Scientist: A phenylalanine on one of the target's helices sits in the middle of this site. The target is a cytoplasmic protein from Bifidobacterium, and the binder is a 74-residue minibinder.

Target: MDATDGINNTNTADDADDTDAERERQWIEKTLERLSHSPFRAKFVLSSKDRAYARAKGEVVIASHARDMLRSRVGQAQPEHDGRQTPWKGHPVFTAQHATATCCRGCIAKWHHIPEGRELSDDEINRLADLIMAWITRDLTAHPSLRPGTQTNGSTDSQPNKRTNDQRNPQPGNQPTLF

Starting binder: MDKELKKLLKAVINGEDDIEKFFKEAEKYEDELIELGVEKLGLTGEEVFEMLYDLAVSPKNNKKAKKRLKKLLK

Predicted complex (target, then binder):
Amino acid sequence: MDATDGINNTNTADDADDTDAERERQWIEKTLERLSHSPFRAKFVLSSKDRAYARAKGEVVIASHARDMLRSRVGQAQPEHDGRQTPWKGHPVFTAQHATATCCRGCIAKWHHIPEGRELSDDEINRLADLIMAWITRDLTAHPSLRPGTQTNGSTDSQPNKRTNDQRNPQPGNQPTLF
Amino acid sequence: MDKELKKLLKAVINGEDDIEKFFKEAEKYEDELIELGVEKLGLTGEEVFEMLYDLAVSPKNNKKAKKRLKKLLK
Repeated sequence: MDATDGINNTNTADDADDTDAERERQWIEKTLERLSHSPFRAKFVLSSKDRAYARAKGEVVIASHARDMLRSRVGQAQPEHDGRQTPWKGHPVFTAQHATATCCRGCIAKWHHIPEGRELSDDEINRLADLIMAWITRDLTAHPSLRPGTQTNGSTDSQPNKRTNDQRNPQPGNQPTLF
Repeated sequence: MDKELKKLLKAVINGEDDIEKFFKEAEKYEDELIELGVEKLGLTGEEVFEMLYDLAVSPKNNKKAKKRLKKLLK
């Protein structure tokens, strides 16, 4: 007789974790929508070189880069090079920081409500890095590498030119990996 | 203020420029624009670039920014 073992604490802990994860997902989606209404923020896209770099390094490495760049360039209470903390190009995270307004403390305060004048906490850095990674993932998804990943209908030698020069794009069979 | 920068800012107010050309020209003045933002507009970092670009693309949605920039250029 021990129905209680499976019921109590696991459900409570799972509910709390689900709520926090859903709250963060909602914050990211809302924030990316708000950013889309600024032409300046909406204009950023990854270069093909930066997409290739992000795909080659993978999500874990790029997320580590995002946290490092936030901490070292904007995380101080008074960052050096005020207003110029994030380069315009040279790494996919840099482009994502401009697109997500995580590029300087003034932008972070305006868009993300984290005040200037104090050090970013580790939790704040992680949250902003999650936003950056969400933006990068959306850009990579919208610009697939043209590797269908698979499901040809038994024709491995599908003729890329069957649609012929009529400016039809090849149809991807499946979405590529997110990274 | 640099005379060419002042002409660039006036072009934004008047809505006369190719947006891509404007942003390319503005990058040449990055340090000056950031300093201007801090000292005269209460903007830090690249908020000044955001304001200028959004004004150039959507002037009707950015009337407050237009008024602030006109005041600065007097």

How do they meet?

Colleague: Binder helix 3 and Phe23 of helix 2 gather around that residue, target Phe40. Nearby, the target offers Pro39 and Trp88 for packing, and positive charges at Arg41 and Lys110. Every structure and outcome here is computed, not measured. Each mutant is made from and compared with the best binder so far, the template.

Scientist: What do Gly45Leu and Ser58Glu do to the strength of the complex?

Colleague: They strengthen it in the prediction, so this becomes the template. Loop residue Glu58 rests against target Pro39, which serine only grazed. Leu45, in helix 3, stays peripheral, while binder Thr44 gains contact with target Cys104. Either mutation could be responsible.

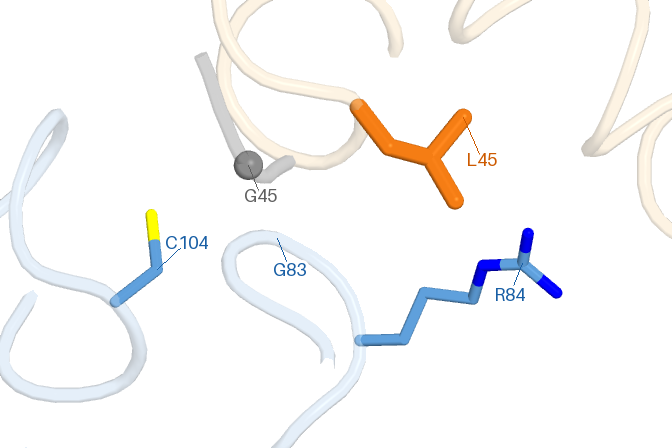
Gly45Leu near target Gly83, Arg84 and Cys104, with the old residue gray, the new orange and the target's blue. Throughout, dashed lines are the polar contacts of just the one model drawn; a bond that most other predictions lack is treated as absent in the text.

Scientist: What's the binding verdict on Leu45Asn with Glu58Met?

Colleague: Unfavorable: much weaker predicted binding, with no reliable placement of the binder. Leu45 only brushed the target and Glu58 lay against target Pro39, which hardly explains so large a loss.

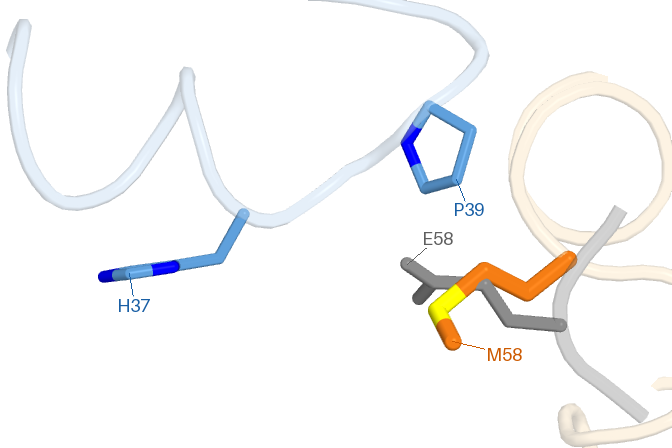
Glu58Met, overlaid on the template's pose, near target His37 and Pro39.

Scientist: If we make Glu30Lys, Phe49Trp and Asp54Thr, do we lose affinity?

Colleague: Yes, predicted affinity falls steeply, and the pose becomes uncertain. Glu30, in helix 2, was marginal, but Phe49 nestled against target Phe40 and Trp88, and Asp54 hydrogen-bonded to target Ser38 and the Phe40 backbone. Extra bulk or lost bonds could be responsible.

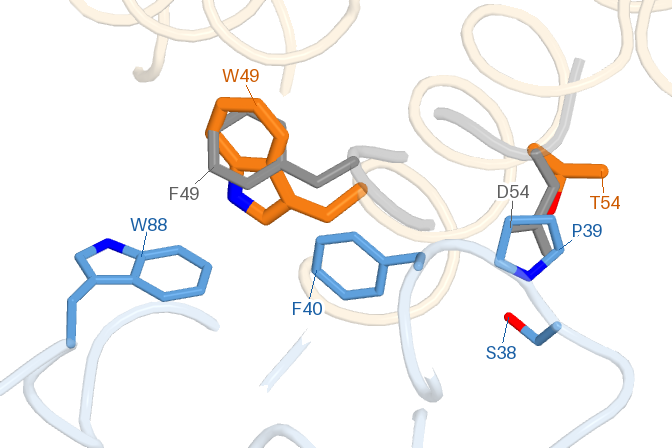
Asp54Thr and Phe49Trp, overlaid on the template's pose, near target Ser38, Phe40 and Trp88.

Scientist: How does the Phe23Val, Glu46Ala and Glu50Leu mutant stack up against the template?

Colleague: Far behind in predicted binding, with no dependable pose. All three original residues touched target Phe40. Both glutamates, in helix 3, formed salt bridges with target Arg41, and Glu50 also with Lys110. Nonpolar replacements cannot pair with those charges.

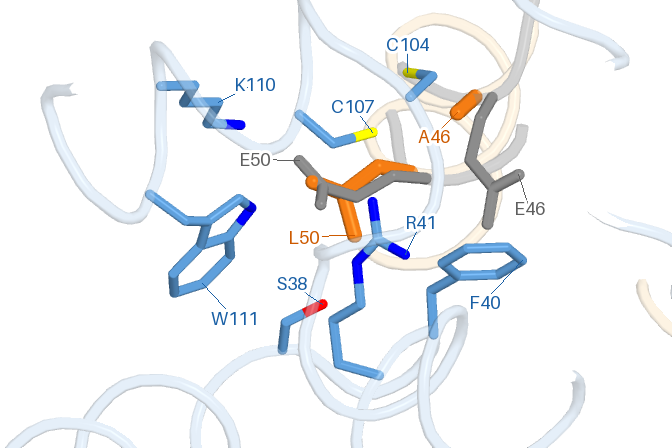
Glu46Ala and Glu50Leu, overlaid on the template's pose, near target Phe40, Arg41 and Lys110.

Scientist: Evaluate Glu47Gln with Asp54Asn: better binder, worse binder, or equivalent?

Colleague: Equivalent, as modelled, so the template stays. Asn54 keeps aspartate's hydrogen bonds, suggesting that charge is dispensable there. Gln47 adds a bond to the backbone of target Gly106, while binder Glu50 gains one to target Ser38 but loses its Lys110 bridge.

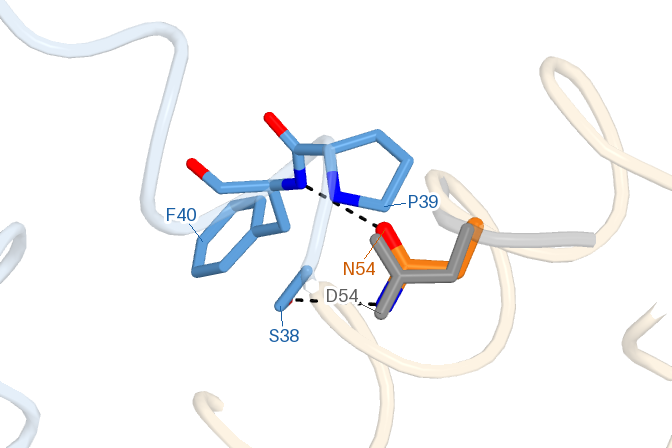
Asp54Asn beside target Ser38, Pro39 and Phe40.

Scientist: Tell me plainly whether Phe23Trp with Tyr53Gln helps or harms binding.

Colleague: It harms predicted binding greatly. Both original rings lay against target Phe40 and Lys43. Trp23 merely skims Lys43, and Gln53 no longer reaches it. The binder shifts, and its Asp54 leaves target Ser38.

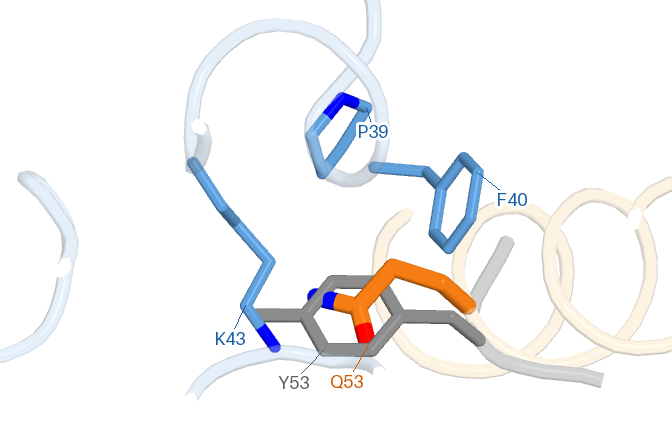
Tyr53Gln near target Pro39, Phe40 and Lys43, with the template overlaid on the new pose.

Scientist: What do Glu46Ile, Glu47Asn and Glu50Val do to the complex?

Colleague: They weaken it severely in the prediction, leaving no trustworthy pose. Removing these acids probably leaves target Arg41 and Lys110 unpaired and sacrifices hydrogen bonds to target His98 and Trp111.

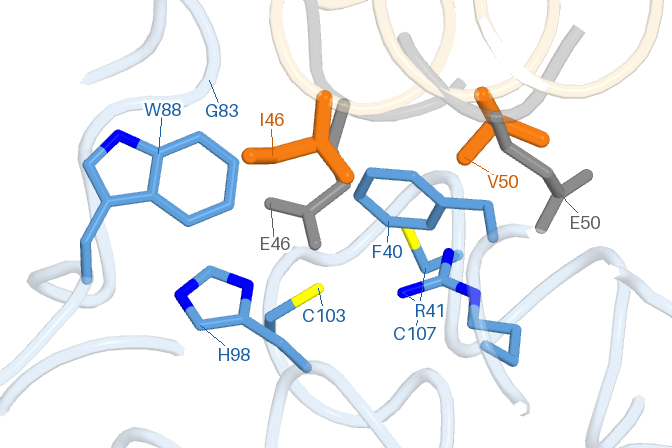
Glu46Ile and Glu50Val with target Phe40, Arg41 and His98.

Scientist: What's the verdict on Asp54Gly with Glu58Gln?

Colleague: Unfavorable: weaker predicted binding. Gln58 still meets target Pro39, but Gly54 loses the bonds to target Ser38 and Phe40. That seems the likelier cause, and glycine also tends to loosen helices.

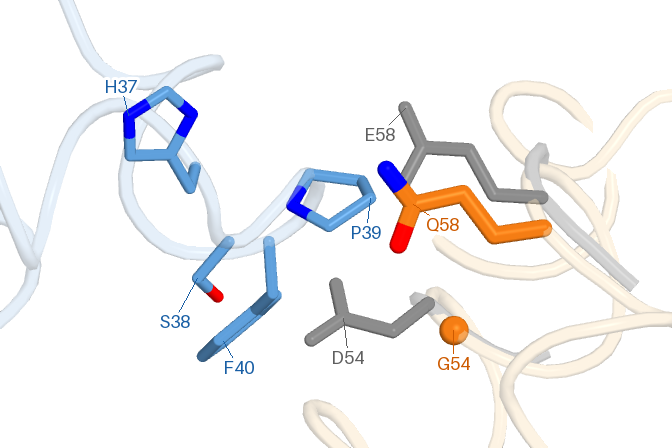
Asp54Gly and Glu58Gln beside target Ser38, Pro39 and Phe40.

Scientist: If we make Thr44Leu and Tyr53Ala, do we lose affinity?

Colleague: Yes, predicted affinity drops sharply, and the binder's position is unresolved. Alanine cannot replace a ring spanning target Pro39, Phe40 and Lys43, and leucine may fit poorly in the binder loop facing target Cys104.

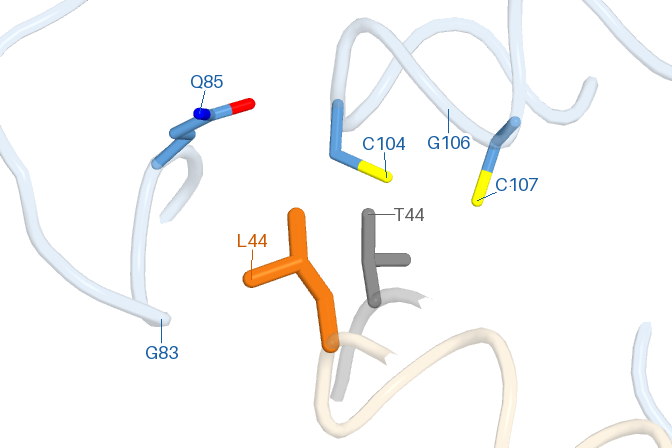
Thr44Leu with target Gly83, Cys104 and Gly106.

Scientist: How does Glu50Thr with Glu58Gln compare with the template?

Colleague: Far behind it, as modelled. Thr50 still touches target Phe40 but loses the bridges to Arg41 and Lys110 and the bond to Trp111. Gln58 keeps its contact, so the short, neutral threonine is the stronger suspect.

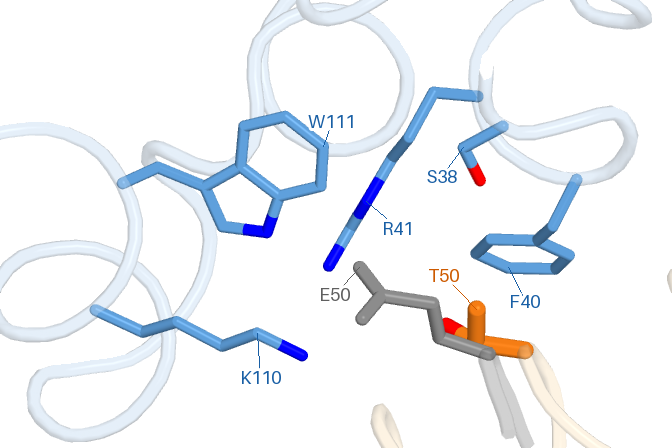
Glu50Thr among target Phe40, Arg41, Lys110 and Trp111.

Scientist: Evaluate Phe23Arg, Leu45Phe and Val57Thr: better, worse, or equivalent?

Colleague: A much worse binder, by prediction. Phe45 reaches target Trp88 and Thr57 keeps valine's contact with target Pro39, but Arg23 finds no stable partner and the pose shifts. Arginine may be unwelcome beside target Lys43.

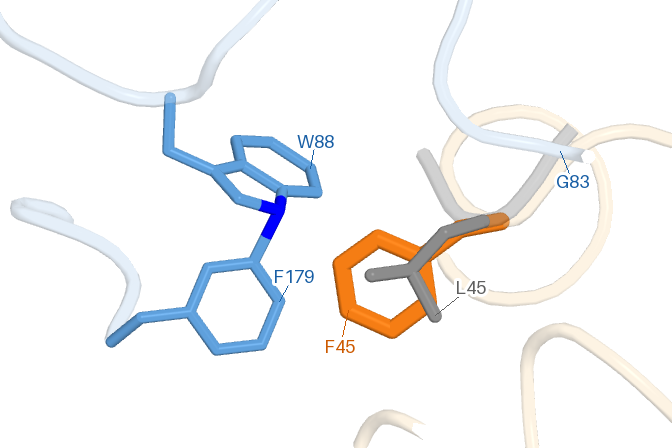
Leu45Phe near target Gly83, Trp88 and Phe179, with the template overlaid on the new pose.

Scientist: Does Phe23Asp with Tyr53Val help or harm?

Colleague: It harms predicted binding badly. Asp23 forms a salt bridge with target Lys43 but leaves Phe40, while Val53 loses Lys43. Binder Glu46 also sheds contacts. The new charge pair apparently cannot replace the aromatic packing.

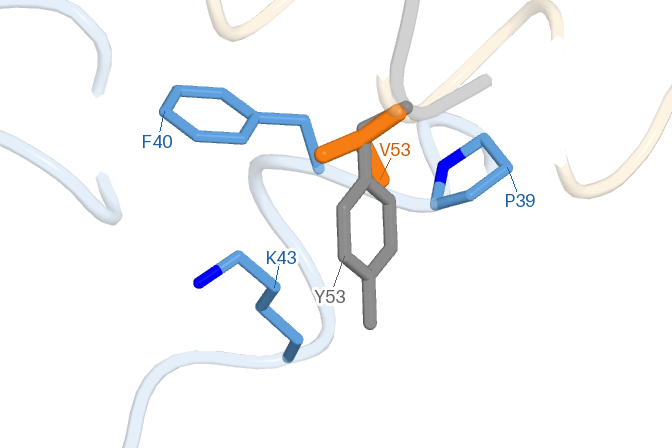
Tyr53Val beside target Pro39, Phe40 and Lys43.

Scientist: What do Glu16Lys, Glu46Asn and Glu47Gln do to the complex?

Colleague: They strengthen it in the prediction, and this becomes the template. Loop position 16 has no lasting target contact either way. Asn46 keeps only target Cys103, giving up contacts including the Arg41 bridge and His98 bond. Gln47 bonds to the backbone of target Gly106, but did so alongside Asp54Asn without a net gain. The contacts don't readily explain the improvement.

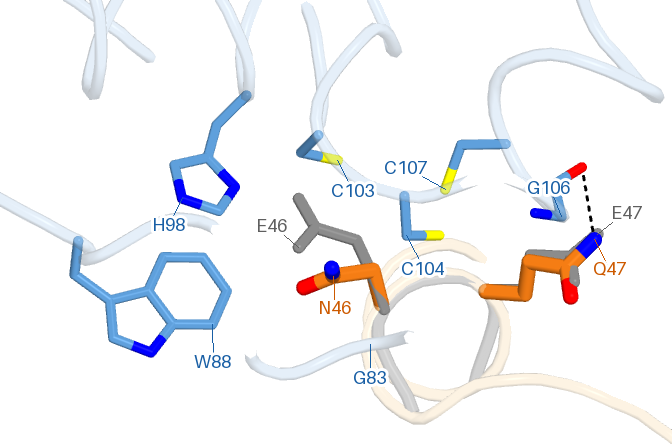
Glu46Asn and Glu47Gln near target His98, Cys103 and Gly106.

Scientist: What's the verdict on Phe23Leu, Glu50Ser and Tyr53Arg?

Colleague: Unfavorable: far weaker predicted binding. The binder adopts a different pose, where none of the new residues holds a target contact. Losing both rings at target Phe40 along with binder Glu50's salt bridges plausibly undoes the fit.

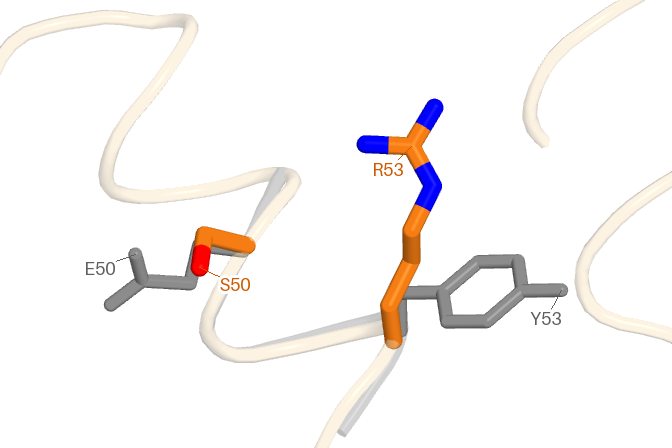
Glu50Ser and Tyr53Arg, with the template overlaid on the new pose and no target residue close enough to draw.

Scientist: Do we lose affinity with Phe49Ala, Asp54Gln and Val57Thr?

Colleague: Yes, predicted affinity falls a long way, and the binder shifts. Thr57 stays on target Pro39, but Ala49 cannot reach target Trp88, and Gln54 loses the hydrogen bonds that asparagine kept. Glutamine may be too long.

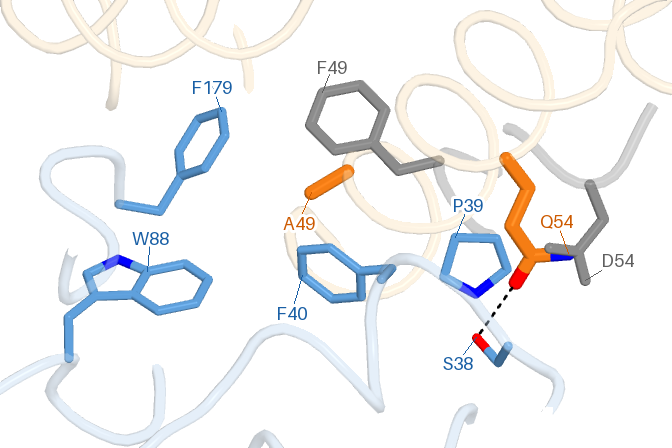
Asp54Gln and Phe49Ala near target Ser38, Phe40 and Trp88.

Scientist: How does Thr44Ser with Phe49Met stack up?

Colleague: Roughly level in predicted binding, so the template stays. Ser44 loosens against target Cys104, and Met49 keeps target Phe40 but not Trp88. A sizeable nonpolar side chain may suffice at 49.

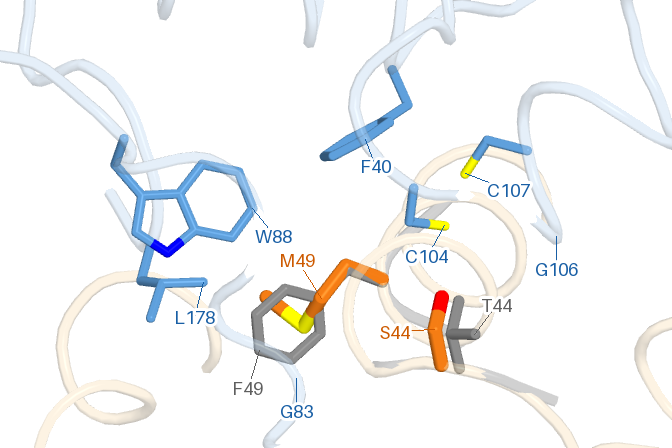
Phe49Met and Thr44Ser near target Phe40, Trp88 and Cys104.

Scientist: Which design is best overall?

Colleague: The one carrying Glu16Lys, Gly45Leu, Glu46Asn, Glu47Gln and Ser58Glu. It is predicted to bind far better than the start, with a confidently modelled interface.

Final binder: MDKELKKLLKAVINGKDDIEKFFKEAEKYEDELIELGVEKLGLTLNQVFEMLYDLAVEPKNNKKAKKRLKKLLK

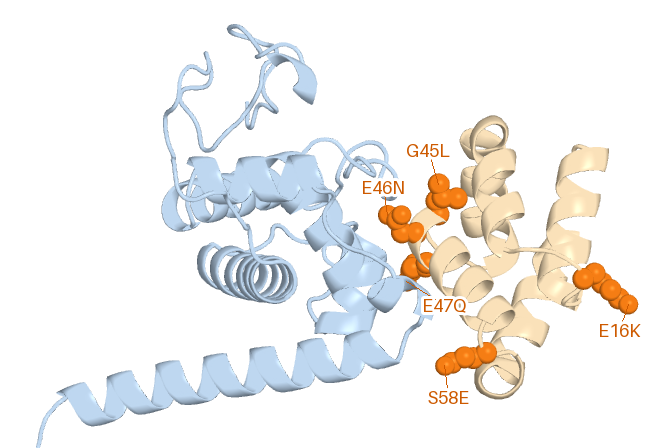
The final complex, with the target pale blue, the binder pale orange and the mutated side chains as orange spheres.

Scientist: So what does this target want from a binder?

Colleague: Mutations always came in groups, so individual roles are inferred. The predictions favor a nonpolar rim around target Pro39 and Phe40: binder Phe23, Tyr53, Val57, and phenylalanine or methionine at 49. They favor glutamate at 50, reaching target Arg41, Lys110 and Trp111, and aspartate or asparagine at 54, bonding to target Ser38 and the Phe40 backbone. Around that core, they favor binder Leu45 with Glu58, and accept neutral amides at 46 and 47. Avoid replacing binder Phe23, Glu50 or Tyr53, or giving up the hydrogen bonds at 54: every mutant that does so has weaker predicted binding.